Stress-induced-phosphoprotein 1 is a co-chaperone that links Hsp70 and Hsp90. Our target was the protein from Strongyloidea, possibly just one domain of it, and the site was a mostly helical surface where charged side chains lay among hydrophobic ones.

The target sequence was: MTGENCIKRDPKFVKGYIRKGAVLTAMREWTKAKRAYEDALTIDPSNVEAIEGLRNCFCSNDEDPEKARERALEDPEVQAILRDLGMRLLLEQMSQDPGAVREHLQNPDIAAKLLKLREAGIIQMR

The starting binder was a nanobody of 113 residues: QVQLQESGGGLVQPGGSLRLSCAASGTDFDLFAAGWYRQAPGKERELVASIITTGNTFYAESVEGRFTISRDNVKNTLYLQMNSLKPEDTAMYYCRDFLDKSWGQGTQVTVSS

Modelled complex:
């Protein structure tokens, strides 16, 4: 008697992957969330929570991440911001000293440009 | 005149490593927003990795964990370290400066036993 069912019936392993998938979905890390739900389905292929979680990942973001990154870098507004020598210096300053950016955020024009870059996924502001 | 010159391609076994380099010539280049693309025969050119300034990187899922993009500010050179190479990585690899909209002429990477 071959018992392939003994290992794959542990509901705690499946629930662990489902919780991981749900956390990653809330963080909008769709690729990692997809992998977590797929891991759950490897253990329990009929698991309803994992199937629904995976469906939500596809419905929420079906764009290829490579295409999304390329589109962001080719966006004319992003390009104009990244060509601006003042913005380039500011971005280099931010990478070396994140606290310095707060003074620049008081300028509405600079704040709008930084928000555009963050929305496009080009920078992270913490 | 700004030109991008790729180098470091070649023939390598599966599991092997290569380091690609992209040197920019000219007085006004800085590769502030740059990346690597690849094109396999009969396929579209695809983005493999990109870098902005010194720390904002992006990797295609198919290469994440195996490839590393980096930039040497002193030499104004872009690198792609490719580890654990697979036959599926066989392609012509191109360097791109997104702001100058410049492309290199490419360097061939062939992974076969």
């Amino acid at each position: 008697m071959t018992g392939e069912n003994c290992i794959k019936r542990d509901p705690k392993f499946v629930k662990g992957y489902i919780r991981k998938g749900a956390v990653l979905t809330a963080m909008r890390e769709w690729t990692k969330a997809k992998r977590a739900y797929e891991d759950a389905l490897t253990i329990d292929p009929s698991n309803v929570e994992a199937i629904e979680g995976l469906r939500n990942c596809f419905c929420s973001n079906d764009e290829d991440p490579e295409k999304a990154r390329e589109r962001a870098l080719e966006d004319p507004e992003v390009q104009a911001i990244l060509r601006d020598l003042g913005m380039r210096l500011l971005l280099e300053q931010m990478s070396q000293d994140p606290g310095a950016v707060r003074e620049h955020l008081q300028n509405p024009d600079i704040a709008a440009k930084l928000l555009k870059l963050r929305e496009a996924g080009i920078i992270q502001m913490r | 005149q700004v030109q991008l010159q790729e180098s470091g391609g070649g023939l390598v076994q599966p599991g092997g490593s290569l380091r690609l380099s992209c040197a920019a010539s000219g007085t006004d280049f800085d590769l502030f927003a740059a990346g690597w693309y690849r094109q396999a025969p009969g396929k579209e050119r695809e983005l493999v990795a990109s870098i902005i300034t010194t720390g904002n990187t992006f990797y295609a899922e198919s290469v994440e964990g195996r490839f590393t993009i980096s930039r040497d500010n002193v030499k104004n050179t872009l690198y792609l370290q490719m580890n654990s190479l697979k036959p599926e990585d066989t392609a012509m690899y191109y360097c791109r400066d997104f702001l100058d909209k410049s492309w290199g002429q490419g360097t061939q990477v062939t992974v076969s036993s």

Numbering ran sequentially along each chain, with no antibody scheme. Every structure and outcome here came from computation, and none was measured in an experiment.

In the starting model, the binder's CDR1 met target Arg88 and Leu91, while its CDR2 lay along Pro65, Glu66, Arg69, Leu73 and Ile122. CDR3 reached target Glu74, Gln79, Leu82 and Arg83, and the framework contacted the stretch from Glu66 to Glu70. Each step mutated the binder and was compared with the baseline, the best design up to that point.

The first step, leucine 99 to threonine in CDR3, was predicted to destabilize the complex greatly. Leu99 had rested against target Leu82 and Arg83, with a backbone hydrogen bond to Arg83. The variant could not be placed reliably on the target. Threonine is shorter and more polar, so it probably covered that greasy patch poorly.

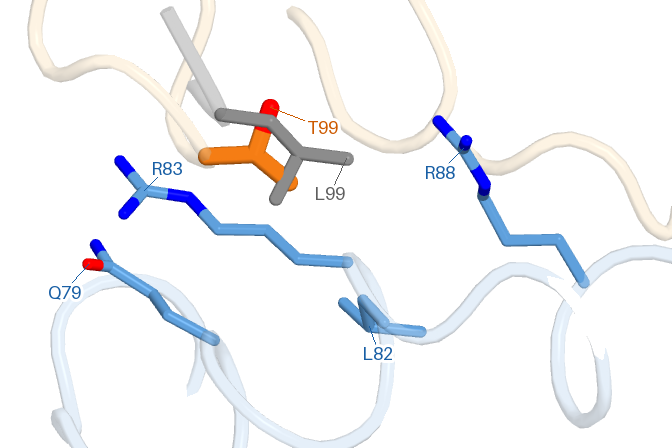
Leucine 99 to threonine is shown near target Gln79, Leu82, Arg83 and Arg88, with the old side chain gray, the new one orange and the target blue. Throughout, dashed lines are the polar contacts of just the one model drawn; the discussion ignores those that don't recur across predictions.

Next came phenylalanine 32 to tryptophan in CDR1 with arginine 96 to asparagine in CDR3, a pair predicted to be strongly destabilizing. Phe32 had lain against target Arg88 and Leu91, and Arg96 had formed a salt bridge with target Glu74. No dependable pose emerged. A bulkier ring, a lost charge or both could have been responsible.

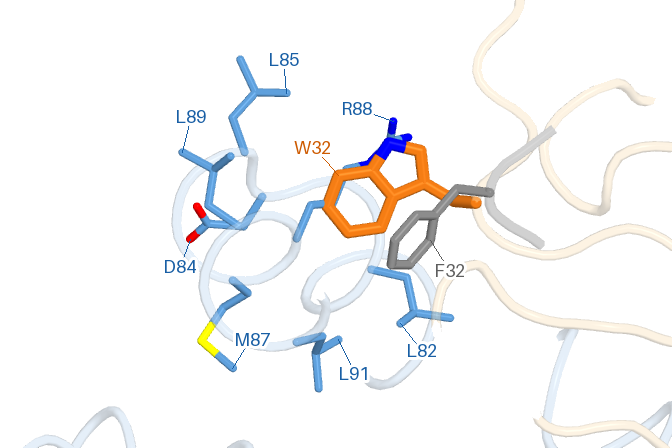
Phenylalanine 32 to tryptophan is overlaid on the earlier pose, near target Leu82, Arg88 and Leu91.

Aspartate 30 to lysine in CDR1, together with leucine 99 to isoleucine, was predicted to destabilize the complex. The pose became uncertain. Lysine put a positive charge where Asp30 had paired with target Arg88, while isoleucine changed the branching of the side chain facing target Leu82. Repulsion and poorer fit were both plausible.

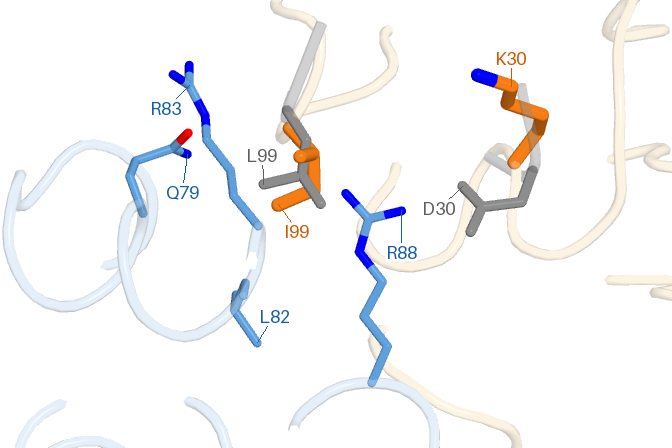
Leucine 99 to isoleucine and aspartate 30 to lysine are shown with target Gln79, Leu82, Arg83 and Arg88.

Destabilization was also predicted for asparagine 56 to glycine in CDR2. Asn56 had made hydrogen bonds to target Arg69 and the backbone of Ile122, and the variant had no clear placement. Glycine offers no side chain and loosens a loop, so this position probably needed something with which to reach the target.

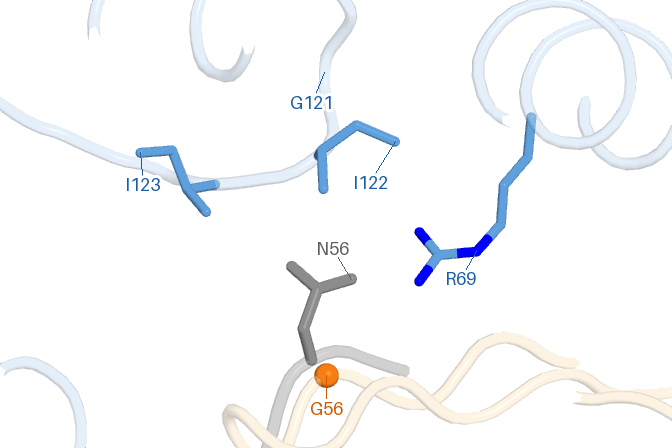
Asparagine 56 to glycine is shown beside target Arg69, Ile122 and Ile123.

Combining phenylalanine 32 to leucine with asparagine 56 to methionine was predicted to destabilize the complex severely. Leucine removed the flat ring facing target Arg88 and Leu91, and methionine gave up the amide that had bonded to Arg69 and Ile122. With the pose unresolved, neither mutation could be singled out.

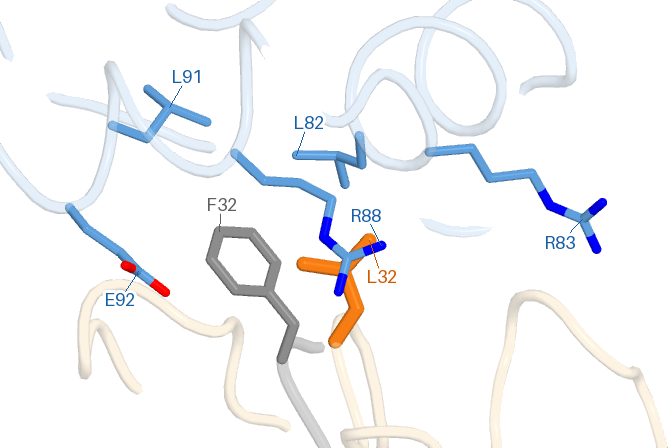
Phenylalanine 32 to leucine is shown with target Arg88, Leu91 and Glu92.

In CDR3, phenylalanine 98 to tryptophan was predicted to make the complex less stable. Phe98 had pressed against target Leu73 while its backbone bonded to target Gln79. The variant's position was uncertain, but the larger indole may have been hard to accommodate without shifting that backbone.

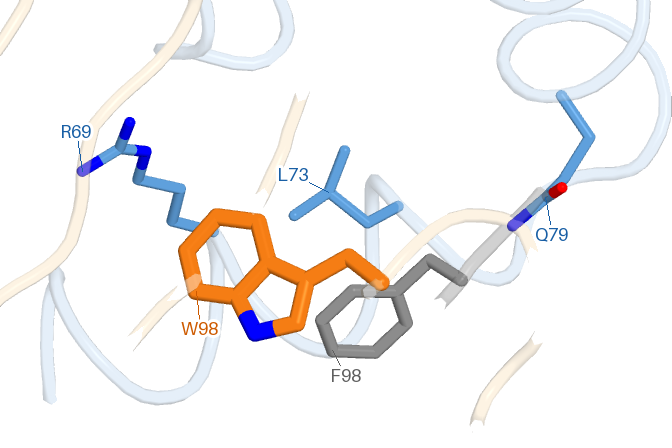
Phenylalanine 98 to tryptophan is shown near target Arg69, Leu73 and Gln79.

Isoleucine 52 to leucine, in CDR2, brought a large predicted destabilization. Ile52 had nestled against target Leu73 and Ile122, and the variant found no convincing pose. These side chains are isomers, both hydrophobic, which suggested that shape mattered here: isoleucine branches right next to the backbone, leucine a carbon farther out.

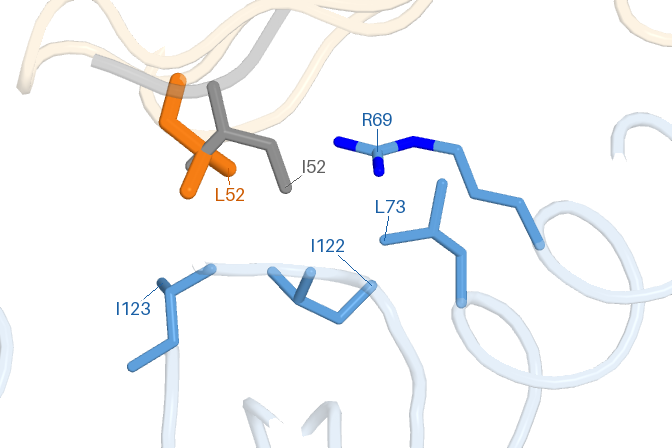
Isoleucine 52 to leucine is shown among target Arg69, Leu73, Ile122 and Ile123.

The following step paired threonine 53 to valine with phenylalanine 58 to tyrosine, both in CDR2, and was predicted to destabilize the complex sharply. Thr53 had only grazed target Glu92 and Ser95, whereas Phe58 had lain across Pro65, Glu66 and Arg69. No reliable pose showed whether losing one hydroxyl or gaining the other mattered more.

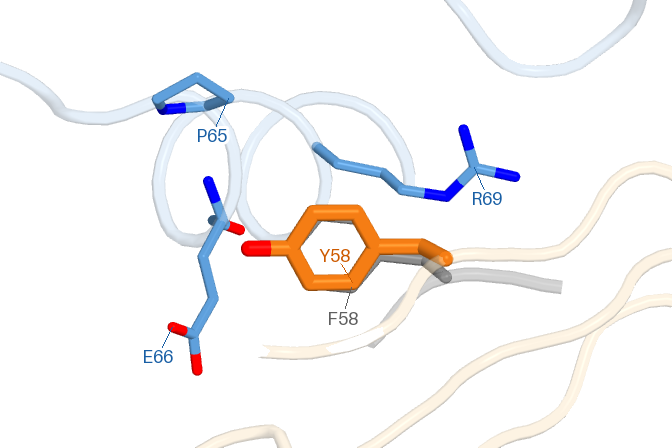
Phenylalanine 58 to tyrosine is shown against target Pro65, Glu66 and Arg69.

Serine 50 to arginine, also in CDR2, was predicted to be destabilizing. The small Ser50 had hydrogen-bonded to target Arg69. The variant could not be positioned with confidence, perhaps because a long, positive side chain would both crowd and repel that arginine.

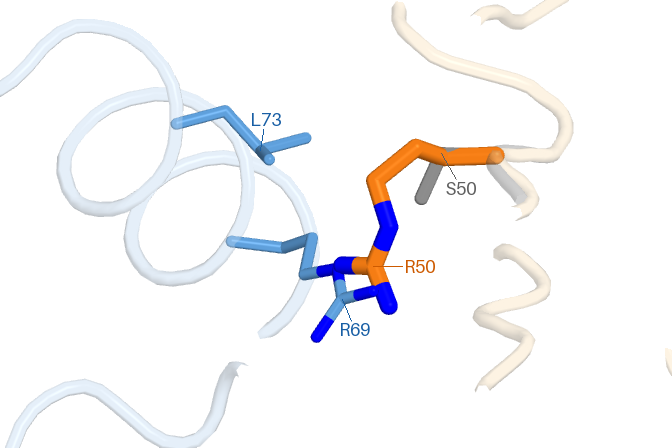
Serine 50 to arginine is overlaid on the earlier pose, beside target Arg69 and Leu73.

With phenylalanine 32 to methionine and phenylalanine 58 to tyrosine, the predicted destabilization was large, and the pose was indeterminate. A flexible chain replaced the ring against target Arg88 and Leu91, and the ring over Pro65 gained a hydroxyl. Tyr58 had now appeared in two poorer designs, though never alone.

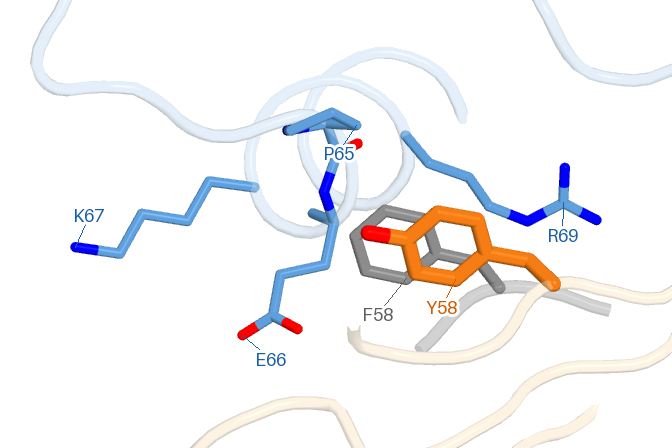
Phenylalanine 58 to tyrosine is shown with target Pro65, Glu66, Lys67 and Arg69.

Leucine 99 to glutamate plus lysine 101 to aspartate, both in CDR3, was predicted to destabilize the complex heavily, leaving no trustworthy pose. Lys101 had merely brushed target Gln79. Glutamate at 99 might have paired with target Arg83, but it also set a charge against Leu82. The result fitted a preference for leucine there, although the aspartate could have contributed.

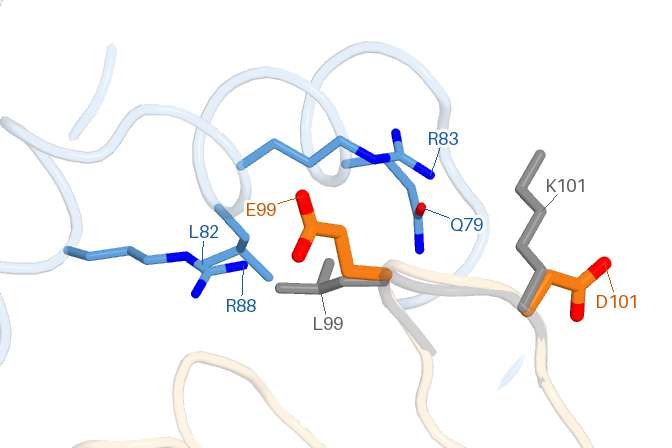
Leucine 99 to glutamate and lysine 101 to aspartate are overlaid on the earlier pose, near target Gln79, Leu82, Arg83 and Arg88.

Aspartate 100 to threonine, in CDR3, was predicted to stabilize the complex. Neither residue made a persistent contact with the target, so the contacts did not explain the gain. Removing a charge may have affected the loop that presented Phe98 and Leu99. This design became the baseline.

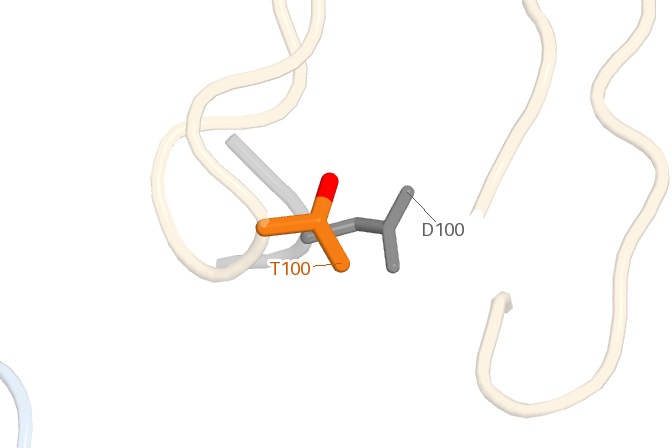
Aspartate 100 to threonine is shown with no target residue near enough to draw.

On that background, asparagine 56 to phenylalanine was predicted to stabilize the complex. In the baseline model, Asn56 simply leaned on target Ile123, without its original hydrogen bonds. Phe56 kept that contact and extended to Leu91, Met94 and Ser95. The broad ring probably buried hydrophobic surface that asparagine had left uncovered, and it was carried forward alongside Thr100.

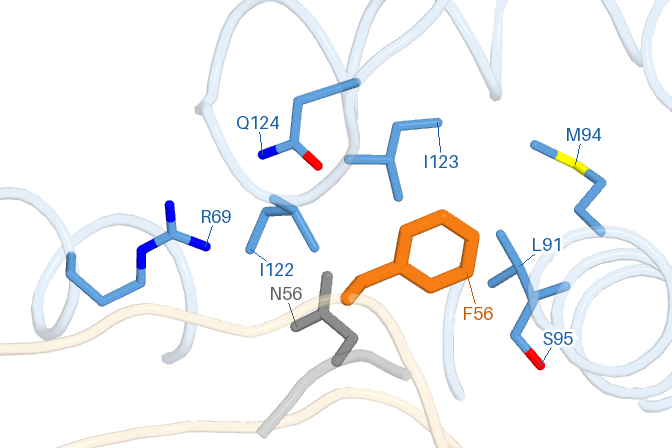
Asparagine 56 to phenylalanine is shown with target Leu91, Met94, Ser95 and Ile123.

Threonine 53 to serine with lysine 101 to asparagine was predicted to make the complex more stable. Thr53 had by then settled against target Glu92, whereas Ser53 only skimmed Leu91, Glu92 and Ser95. Asn101 lost the light touch on Gln79. Elsewhere, binder Ile52 gained contact with Leu73, and Arg96 added a salt bridge to Glu70 and packed against Glu74, while Thr54 lost a hydrogen bond to Ser95. The benefit may have come from this resettling, and neither mutation could be credited alone. Both entered the baseline.

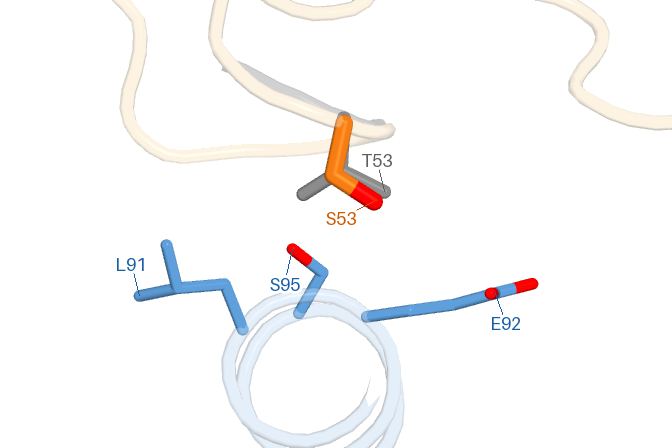
Threonine 53 to serine is shown near target Leu91, Glu92 and Ser95.

Phenylalanine 98 to leucine was predicted to destabilize the complex greatly. Phe98 had still held target Leu73, with its backbone bonded to Gln79, but the variant lacked a well-defined pose. Hydrophobicity alone seemed insufficient, perhaps because leucine could not supply the reach and flat face of the ring.

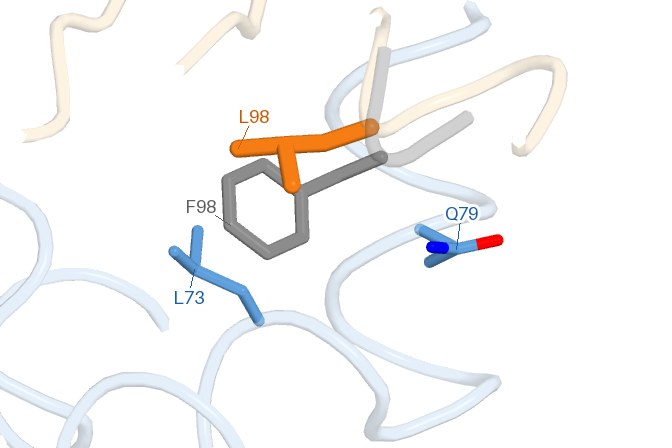
Phenylalanine 98 to leucine is shown beside target Leu73 and Gln79.

For phenylalanine 98 to tyrosine, the prediction was a less stable complex. Tyr98 retained the packing against target Leu73 and the backbone bond to Gln79. Binder Leu47 even gained contact with Glu66, and Ser50 regained its bond to Arg69, so the contacts did not account for the decline. The hydroxyl may have been costly to bury.

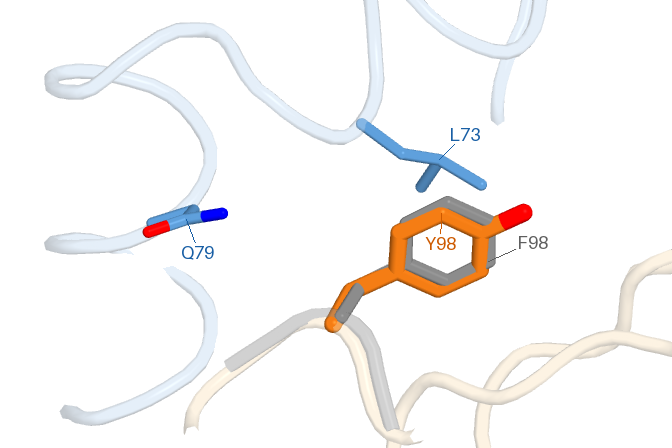
Phenylalanine 98 to tyrosine is shown with target Leu73 and Gln79.

Phenylalanine 56 to tyrosine, made with arginine 96 to asparagine, was predicted to be strongly destabilizing and gave no credible pose. Tyrosine brought a polar group toward target Leu91, Met94 and Ile123, while asparagine could not form the salt bridges to Glu70 and Glu74. Either could have been costly.

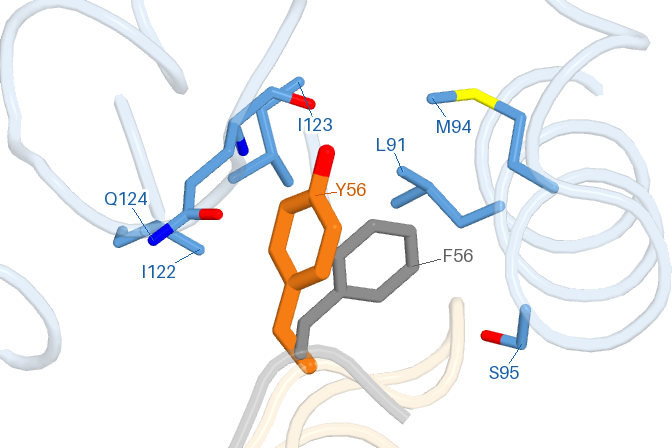
Phenylalanine 56 to tyrosine is overlaid on the earlier pose, near target Leu91, Met94, Ser95 and Ile123.

Phenylalanine 58 to proline was predicted to destabilize the complex. Pro58 still reached target Arg69 but lost Pro65 and Glu66. New contacts, from binder Leu47 to Glu70 and from Thr54 to Ser95, apparently did not compensate. Proline covered less surface and may also have strained the backbone.

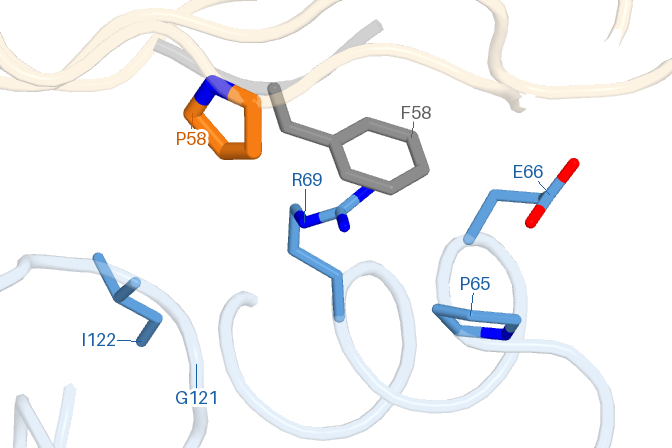
Phenylalanine 58 to proline is shown near target Pro65, Glu66 and Arg69.

The best design overall therefore carried Ser53, Phe56, Thr100 and Asn101. It had a confidently modelled interface and was predicted to form a far more stable complex than the starting nanobody.

Its sequence was: QVQLQESGGGLVQPGGSLRLSCAASGTDFDLFAAGWYRQAPGKERELVASIISTGFTFYAESVEGRFTISRDNVKNTLYLQMNSLKPEDTAMYYCRDFLTNSWGQGTQVTVSS

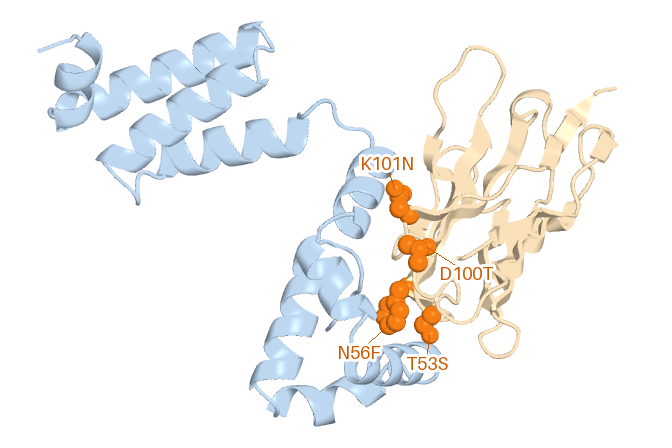
The final complex is shown with the target pale blue, the binder pale orange and the mutated side chains as orange spheres.

Taken together, the predictions favored closely fitted hydrophobic side chains on the binder: Ile52 against target Leu73, Leu82 and Ile122; Phe56 over Leu91, Met94 and Ile123; Phe58 across Pro65, Glu66 and Arg69; Phe98 on Leu73; and Leu99 against Leu82 and Arg83. The last two also anchored CDR3 through backbone hydrogen bonds. Binder Phe32 remained against Arg88 and Leu91, though it was only ever mutated in pairs.

Around this core, the favored design matched charges, with binder Asp30 facing target Arg88, Arg96 facing Glu70 and Glu74, and Glu44 facing Lys67, although none was tested alone. Binder Tyr37 and Asn73 added hydrogen bonds to Glu70 and Glu92. At the margins, the predictions favored neutral polar residues, Thr100 and the pair Ser53 and Asn101. They argued against arginine at binder position 50, glycine at 56, proline at 58 and threonine at 99, and against assuming that a similar side chain would do: leucine at 52, and leucine, tyrosine or tryptophan at 98, were all predicted to destabilize the complex.